The target is a DUF6228 family protein.

Target sequence: MSPRPPEAGAAARLVVRCGNAPGVRVTLGDRRRPDEDTVAFSVRLRGEGLSAKVDDVGLWVWDEDRLPDFFDGLAADVRGWSGERRWTGHRLALSAVFAPGGRVGLTWTVRPRLPAGASWEAALTTWLDAGRQTADLAAGLRGFLGRPYGAA

Starting nanobody, numbered sequentially along the chain: QVQLQESGGGSVQAGGSLKLSCAASGRTFDIYTIGWFRQAPGQDREFVATIFRTGGTAYADSVKGRFTISRDNAKNTGYLQMNSLKPEDTAVYYCAAAAGIQSKTEEFYDYWGQGTQVTVSS

In silico complex, binder last:
Amino acid sequence: MSPRPPEAGAAARLVVRCGNAPGVRVTLGDRRRPDEDTVAFSVRLRGEGLSAKVDDVGLWVWDEDRLPDFFDGLAADVRGWSGERRWTGHRLALSAVFAPGGRVGLTWTVRPRLPAGASWEAALTTWLDAGRQTADLAAGLRGFLGRPYGAA
Amino acid sequence: QVQLQESGGGSVQAGGSLKLSCAASGRTFDIYTIGWFRQAPGQDREFVATIFRTGGTAYADSVKGRFTISRDNAKNTGYLQMNSLKPEDTAVYYCAAAAGIQSKTEEFYDYWGQGTQVTVSS
Repeated sequence: MSPRPPEAGAAARLVVRCGNAPGVRVTLGDRRRPDEDTVAFSVRLRGEGLSAKVDDVGLWVWDEDRLPDFFDGLAADVRGWSGERRWTGHRLALSAVFAPGGRVGLTWTVRPRLPAGASWEAALTTWLDAGRQTADLAAGLRGFLGRPYGAA
Repeated sequence: QVQLQESGGGSVQAGGSLKLSCAASGRTFDIYTIGWFRQAPGQDREFVATIFRTGGTAYADSVKGRFTISRDNAKNTGYLQMNSLKPEDTAVYYCAAAAGIQSKTEEFYDYWGQGTQVTVSS
């Protein structure tokens, strides 16, 4: 019997590439459902001199401050915003700034749970064009997370 | 860092009630989800209840209608009201906290109390 395929409509991973630096990327993968209300996945940051992965980033499907809604908001505001827009979740935080030329700097910060009080965090910024690329990211995230996140 | 301490455990007869408290120190309580888990002798630790920072709750099926989770952010304290207690509720009860998530799965809770014993005799 073949391994069970992913859920219908769910992509196996999401890769976010920095527009001017193709070796700089963020990958979401290893999506699973540890219980009926939780989606979990890994986040990997890669750049020159940086390789970091945090397993078991979790989202609760009933959150009022939802990650898909954060990305939808970035995509909708193609004319920009001042200051920093933030989303903070479990072991993952995002910060977005709007720069001249219609560019969005999206900083991904990850913090693993480590034994014996050990700690690190890593951060990586991916630059995306406002409009098409931020819309592709928002749609890609919903496709990666699947139901209930991937449908209205 | 947050530190958690449970209180309110003890012995009661079946049908009785207890109220557990989870006092937090170190940081403001209001950014954390609070969860309660329990472990009976010889069993895996199991989920009991959770309350999100803004008040949303979830319960294990075995305790729905009998237990109520609540929080008082001004006092940095979470609570578990346990009514209609049964001998199978006998366990060590643990308070746990997580930032940025609510879950029935213990692996997402980063901070844990040392536990308080609840014993329900028939």

All structures and binding effects described here were predicted by a model, and none should be taken as an experimental result.

## Variant 1: I101Q

The first edit put a polar amide in place of I101, a residue in the binder's CDR3 that packed against the target's strand residues G58 and L59 and the loop residue H90. The variant ranked lower than the starting design.

The model could not place it on the target with confidence, so the glutamine's contacts were unknown. Glycine leaves a strand's surface exposed, and the branched, nonpolar isoleucine probably covered that surface better than an amide that needs hydrogen-bond partners.

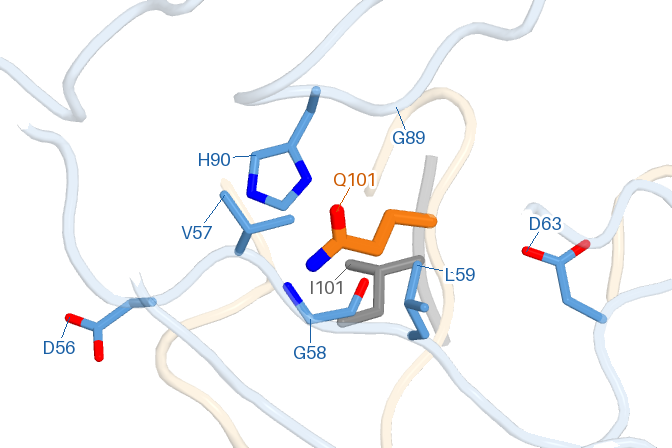
The I101Q edit near target residues G58, L59 and H90, with the old side chain in gray, the new one in orange and the target's residues in blue. Here and below, any dashes link polar atoms that lie close in one sampled model; some don't hold up in repeat predictions, and the text doesn't count them.

## Variant 2: I101R

The same binder isoleucine, resting on the target's G58, L59 and H90, was changed to a long, positively charged arginine. Predicted affinity was lower than for the starting design.

Again no reliable pose emerged. Although the target has acidic residues in the vicinity, D63 and D65, any attraction to them apparently did not make up for losing a compact hydrophobic group against the strand.

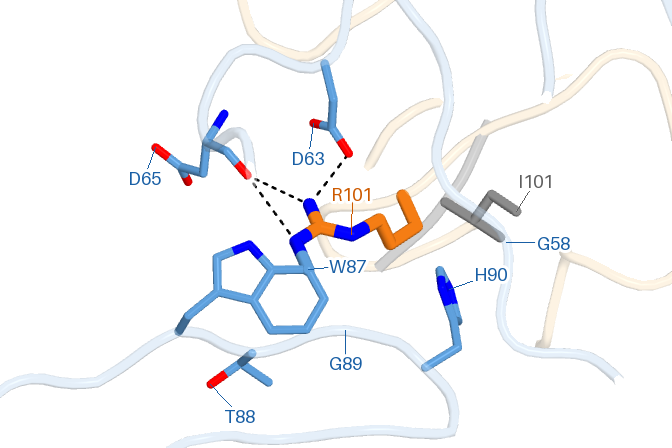
The I101R edit, with target residues G58, D63, D65 and H90 among those drawn.

## Variant 3: F108R

F108 in the binder's CDR3 lay across the target's P34, T38, A40, D56, G58 and H90, and its backbone formed a hydrogen bond with H90. With arginine there, the design was less likely to bind, by the model.

Its position on the target was uncertain. The flat phenyl ring had bridged strands and loops over a patch made largely of small side chains. A flexible, charged arginine would probably fill that space poorly and be costly to strip of water.

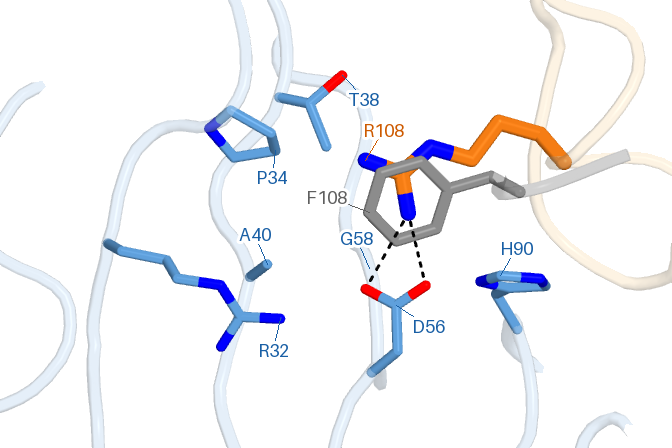
The F108R edit among target residues R32, P34, T38, A40, D56, G58 and H90.

## Variant 4: F52A+S103K

This variant shrank the binder's F52, a CDR2 residue that packed on the target's W60, and enlarged S103, a CDR3 residue hydrogen-bonded to the target's D35 and T38. Predicted affinity decreased.

The complex was too uncertain for new contacts to be read. Alanine could have left the tryptophan without an aromatic partner, and lysine could have been too long for the serine's space. Because the edits came together, neither could be blamed alone.

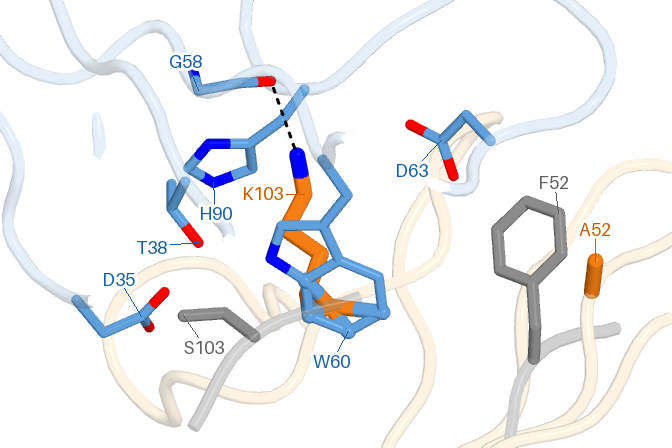
The F52A+S103K edits, shown with target residues including D35, T38 and W60.

## Variant 5: A99N

The binder's A99, early in CDR3, only grazed the target's G89 and H90. Replacing it with asparagine left the ranking essentially unchanged, and the starting design remained the best design so far.

The asparagine made only a glancing contact with H90. The position seemed to have room for a small neutral amide, but this one found no steady interaction.

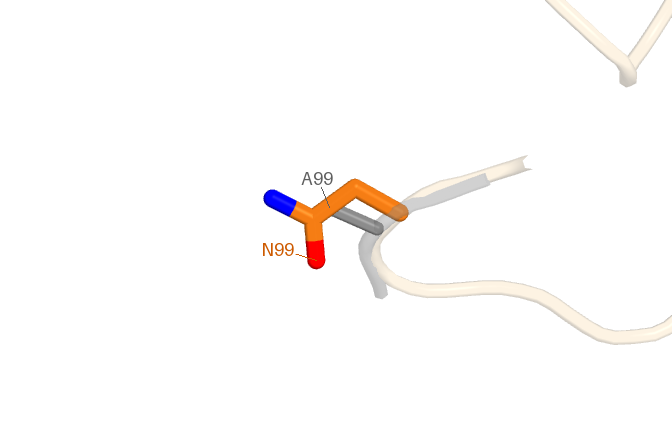
The A99N edit, with no target residue close enough to be drawn.

## Variant 6: R53H+I101E

Histidine replaced the binder's R53 in CDR2, which had no lasting contact with the target, and glutamate replaced I101, which sat on the target's G58, L59 and H90. The pair ranked lower than the starting design.

No dependable binding mode was predicted. A charged carboxylate at 101 would be a poor substitute for nonpolar packing, in keeping with the glutamine and arginine results. A contribution from R53H could not be excluded.

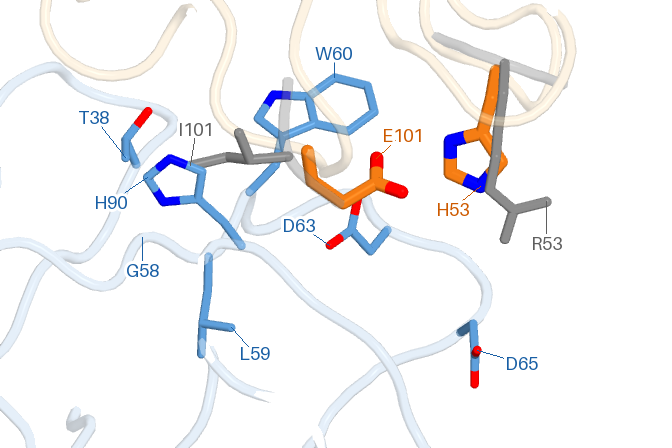
The R53H+I101E edits laid onto the earlier design's pose, near target residues G58, L59, W60, D63 and H90.

## Variant 7: E106Q+D110R

These edits removed two negative charges from the binder's CDR3 and added a positive one. E106 had only brushed the target's R113, whereas D110 formed salt bridges with the target's R91 and R113. By the model, the variant was less likely to bind.

It had no well-defined pose. An arginine at 110 would face target arginines and turn attraction into repulsion. That was the more obvious explanation, though its effect was not separated from that of E106Q.

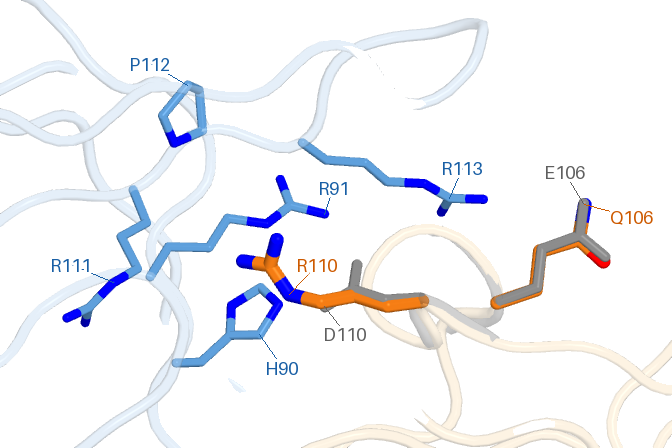
The E106Q+D110R edits laid onto the earlier design's pose, beside target residues including R91, R111 and R113.

## Variant 8: Q102E

Q102 in the binder's CDR3 packed against the target's W60. Glutamate, which has nearly the same shape but carries a negative charge, gave a lower predicted affinity.

The model did not settle on a pose. With size almost unchanged, charge was the likely cause. A carboxylate is an unfavorable partner for the face of a tryptophan ring, and the target's acidic D63 lay nearby.

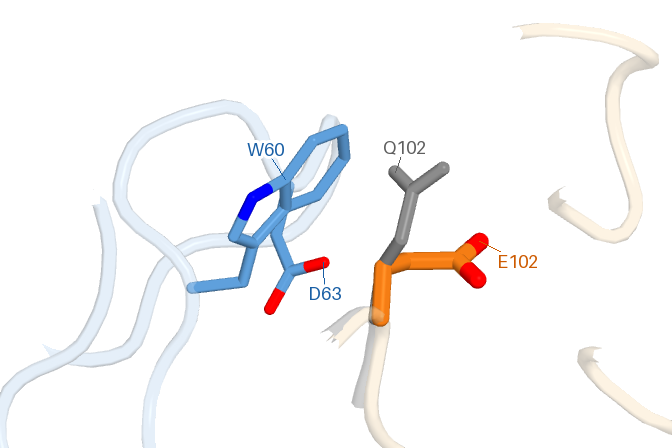
The Q102E edit next to target residues W60 and D63.

## Variant 9: K104T

The binder's K104, in CDR3, formed salt bridges with the target's E36 and D37 and a backbone hydrogen bond with D35. Predicted affinity decreased when it became threonine.

The variant could not be positioned reliably. A short, neutral threonine cannot form those salt bridges, so the loss of charge pairing with this acidic stretch probably explained the result. Its branched side chain may also have changed the shape of the loop.

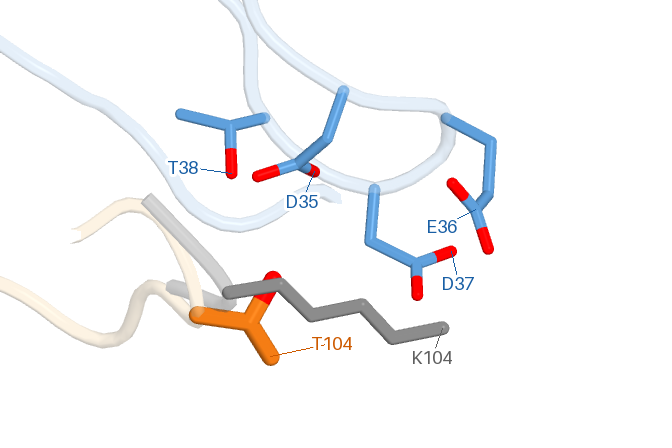
The K104T edit laid onto the earlier design's pose, with target residues D35, E36, D37 and T38.

## Variant 10: E107R

This edit reversed the charge of E107 in the binder's CDR3. The glutamate formed a salt bridge with the target's R32 but also sat close to the target's negatively charged D56, while its backbone hydrogen-bonded to R91 and R113. The variant ranked far higher and became the best design so far, so E107R was carried forward.

R107 packed against the target's D56 and formed a salt bridge with it. It kept the backbone bond to R91 but not the one to R113, and it now had a like charge nearby in R32. The binder's T105 also stopped packing on the target's P34. Either charge at 107 thus met both an attractive and a repulsive neighbor, and the result suggested that pairing with D56 was worth much more than pairing with R32.

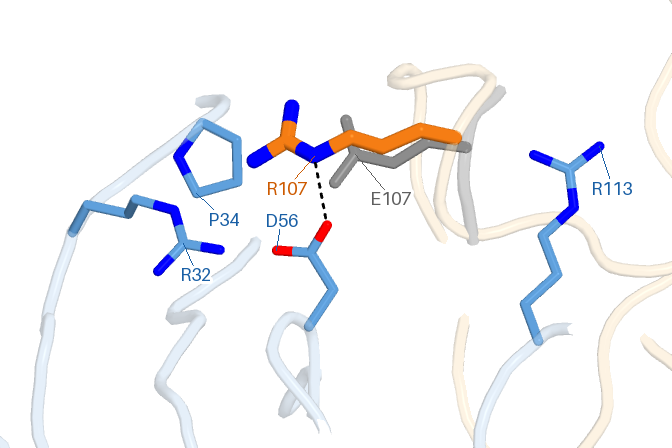
The E107R edit with target residues R32, P34, D56 and R113.

## Variant 11: S103L

Working from the E107R design, this variant replaced the binder's S103, which hydrogen-bonded to the target's D35 and T38, with leucine. Predicted affinity was much lower.

No trustworthy pose was obtained. Leucine has no hydroxyl for those bonds and takes up considerably more room. Together with the earlier variant containing S103K, this suggested a tight, polar site that suited a small side chain.

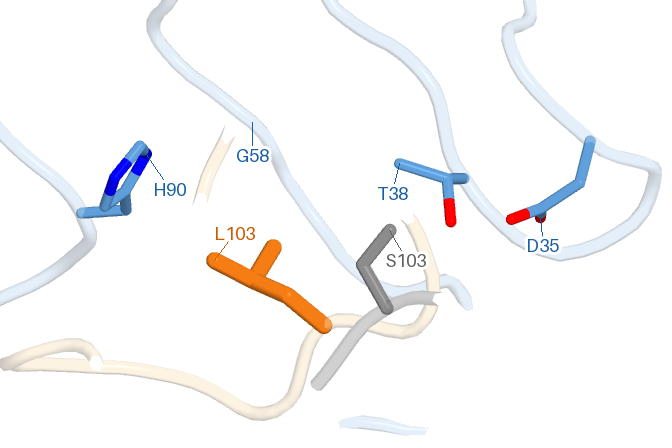
The S103L edit near target residues D35, T38, G58 and H90.

## Variant 12: Y109Q

In the best design so far, Y109 in the binder's CDR3 made only marginal contact with the target's R113. Changing it to glutamine made the design far less likely to bind, by the model.

The predicted pose became unreliable, and the tyrosine's slight target contact did not explain so large a loss. One possibility was that its ring supported the CDR3 conformation, holding the neighboring binder residues R107, F108 and D110 in place.

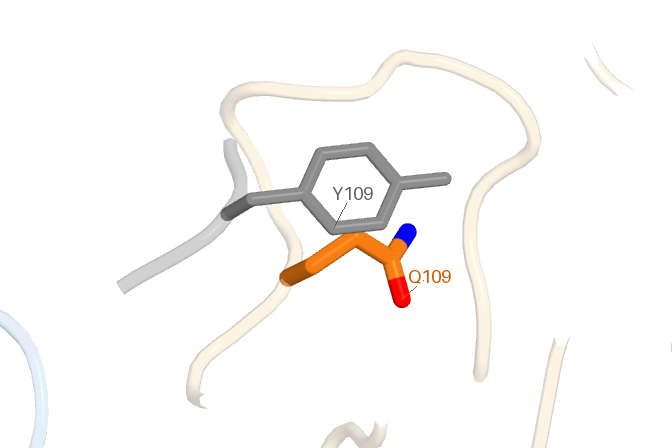
The Y109Q edit, for which no target residue is near enough to be drawn.

## Variant 13: F52L+T105K

Leucine replaced the binder's F52, which lay against the target's W60, and lysine replaced T105, a CDR3 residue hydrogen-bonded to the target's D35. This combination ranked lower than the E107R design.

L52 still packed on W60, while K105 lay against the target's P34 without the bond to D35. Elsewhere, the binder's S103 lost its hydrogen bond to D35, and R107 no longer packed on the target's D56. Leucine may have covered the tryptophan less well than a ring, or lysine may have displaced CDR3, but the variant could not distinguish these explanations.

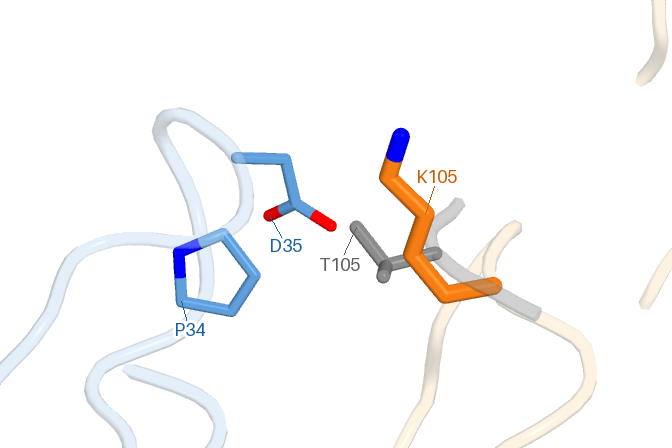
The T105K edit beside target residues P34 and D35.

## Variant 14: Q102F

The binder's Q102, which rested on the target's W60, was changed to an aromatic phenylalanine. Predicted affinity increased, and this variant, carrying E107R+Q102F, became the best design so far.

F102 also packed on W60, where its ring probably offered a better nonpolar surface than either glutamine or glutamate. Other contacts shifted as well. The binder's F52 gained packing on the target's D63, R53 formed a salt bridge with D63, and D110 packed against the target's R91. Meanwhile the binder's S103 and T105 lost their hydrogen bonds to the target's D35. The binder appeared to lean toward W60 and D63, and the D35 bonds seemed dispensable in that arrangement.

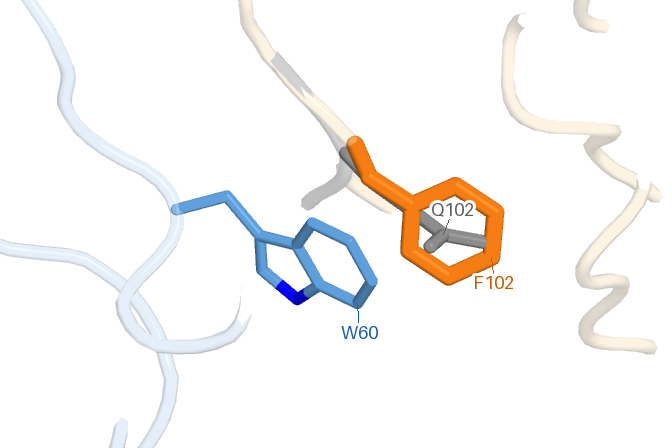
The Q102F edit next to target residue W60.

## Variant 15: G56N

G56 in the binder's CDR2 had no side chain and no consistent contact with the target. With asparagine there, the design ranked higher, and G56N joined E107R and Q102F in the best design so far.

N56 packed on the target's W60, which the binder's F52 and F102 already contacted. The added side chain probably covered more of the large indole ring, while its polar end could remain in contact with water.

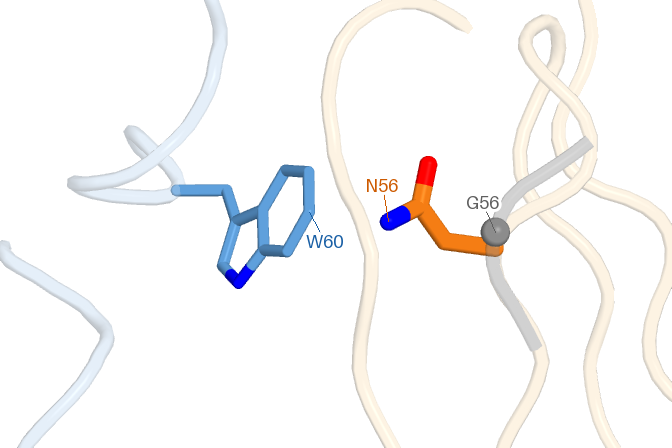
The G56N edit with target residue W60.

## Variant 16: A99Q+T105A

Both edits were in the binder's CDR3. A99 made only light contact with the target's G89 and H90, and T105 by this stage had no steady partner on the target. Predicted affinity was higher, so both edits were kept in the best design so far.

The backbone of Q99 formed a hydrogen bond with the backbone of the target's H90, and A105 remained without a steady contact. Because the new bond involved only main-chain atoms, any benefit from glutamine was probably indirect, perhaps through a small shift of the loop that asparagine had not produced in the starting design. Alanine at 105 could also have influenced the loop, so the gain belonged to the pair.

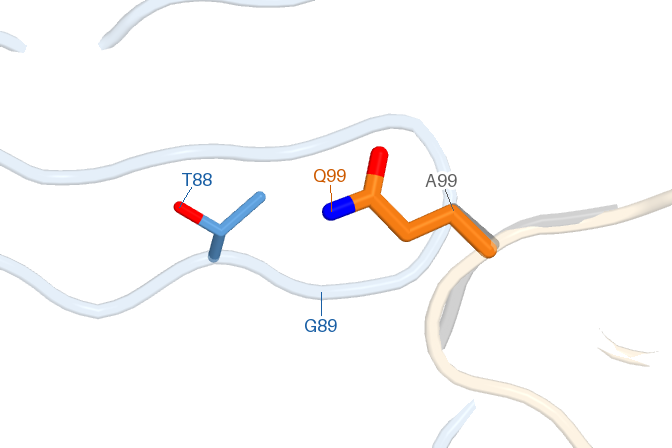
The A99Q edit near target residues T88 and G89.

## Variant 17: D110G

The binder's D110 packed against the target's R91 and formed a salt bridge with it. Removing its side chain caused a large decrease in predicted affinity.

G110 only skimmed the target's R113, L114 and P115. The binder's Y111 gained packing on P115, and its framework residue R45 was no longer close to the like-charged R113, but F108 lost its packing on the target's P34. The missing salt bridge was the likeliest cause, in line with the earlier variant containing D110R. Glycine's flexibility may also have loosened CDR3.

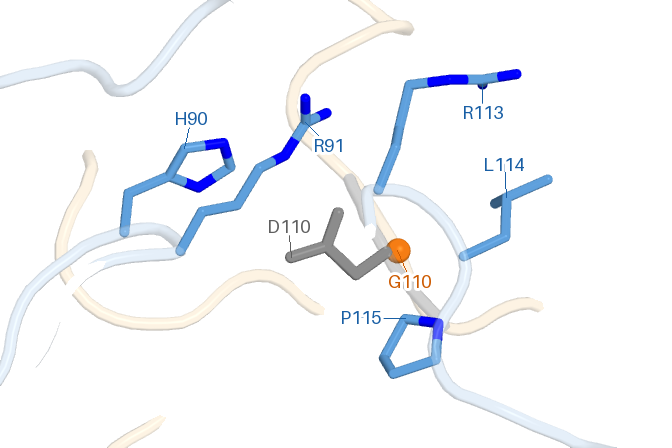
The D110G edit with target residues H90, R91, R113, L114 and P115.

## Variant 18: Q99D

This edit placed a short, negatively charged aspartate at the binder's Q99, whose backbone hydrogen-bonded to that of the target's H90. The variant ranked far lower than the best design so far.

D99 made only faint contact with the target's T88, G89 and H90, and the backbone bond was gone. Since the similarly sized asparagine had been tolerated in the starting design, charge seemed a likelier problem than length. A carboxylate without a partner may have pushed this part of CDR3 out of alignment.

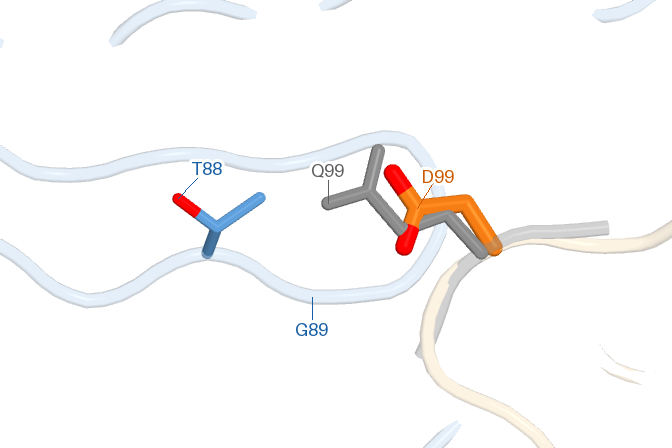
The Q99D edit beside target residues T88 and G89.

## The resulting design

The best design overall was variant 16, which carried G56N+A99Q+Q102F+T105A+E107R. It ranked far higher than the starting design, and its interface was predicted with confidence.

Final sequence: QVQLQESGGGSVQAGGSLKLSCAASGRTFDIYTIGWFRQAPGQDREFVATIFRTGNTAYADSVKGRFTISRDNAKNTGYLQMNSLKPEDTAVYYCAAAQGIFSKAERFYDYWGQGTQVTVSS

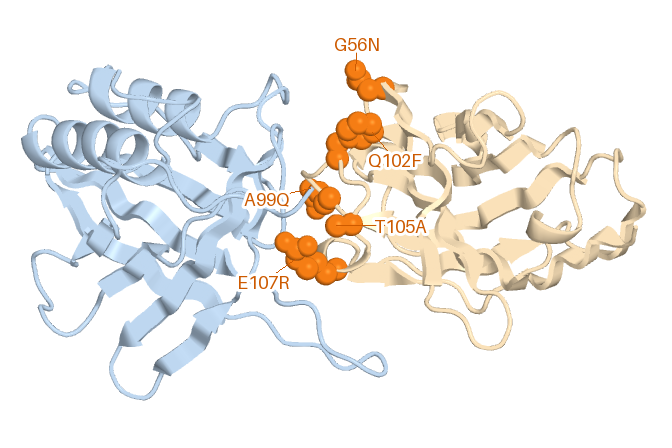
The whole final complex, with the target in pale blue, the binder in pale orange and the side chains that differ from the start as orange spheres.

## What the predictions favored

The predictions favored a binder that covered the target's W60 and the adjoining strand surface. Aromatic rings at binder positions 52 and 102 and an asparagine at 56 surrounded the tryptophan, though the need for a ring at 52 was tested only in paired edits. A nonpolar I101 suited the target's G58, L59 and H90, and an aromatic F108 suited its P34, D56 and H90. Backbone hydrogen bonds from binder positions 99 and 108 to H90 completed this core.

Around it, the model preferred matched charges. Arginine at binder position 107 paired with the target's D56, and aspartate at 110 paired with the target's R91. The binder's R53 also formed a salt bridge with the target's D63, and its Y111 hydrogen-bonded to the target's R111. Like charges remained close between binder R107 and target R32, and between binder R45 and target R113, without preventing a high ranking.

On the binder, the predictions argued against polar or charged residues at 101, arginine at 108, acids at 99 or 102, bulky side chains at 103, and loss of the acid at 110. They also supported keeping K104, tested only in the starting design, and Y109, whose replacement was costly despite its minimal contact with the target.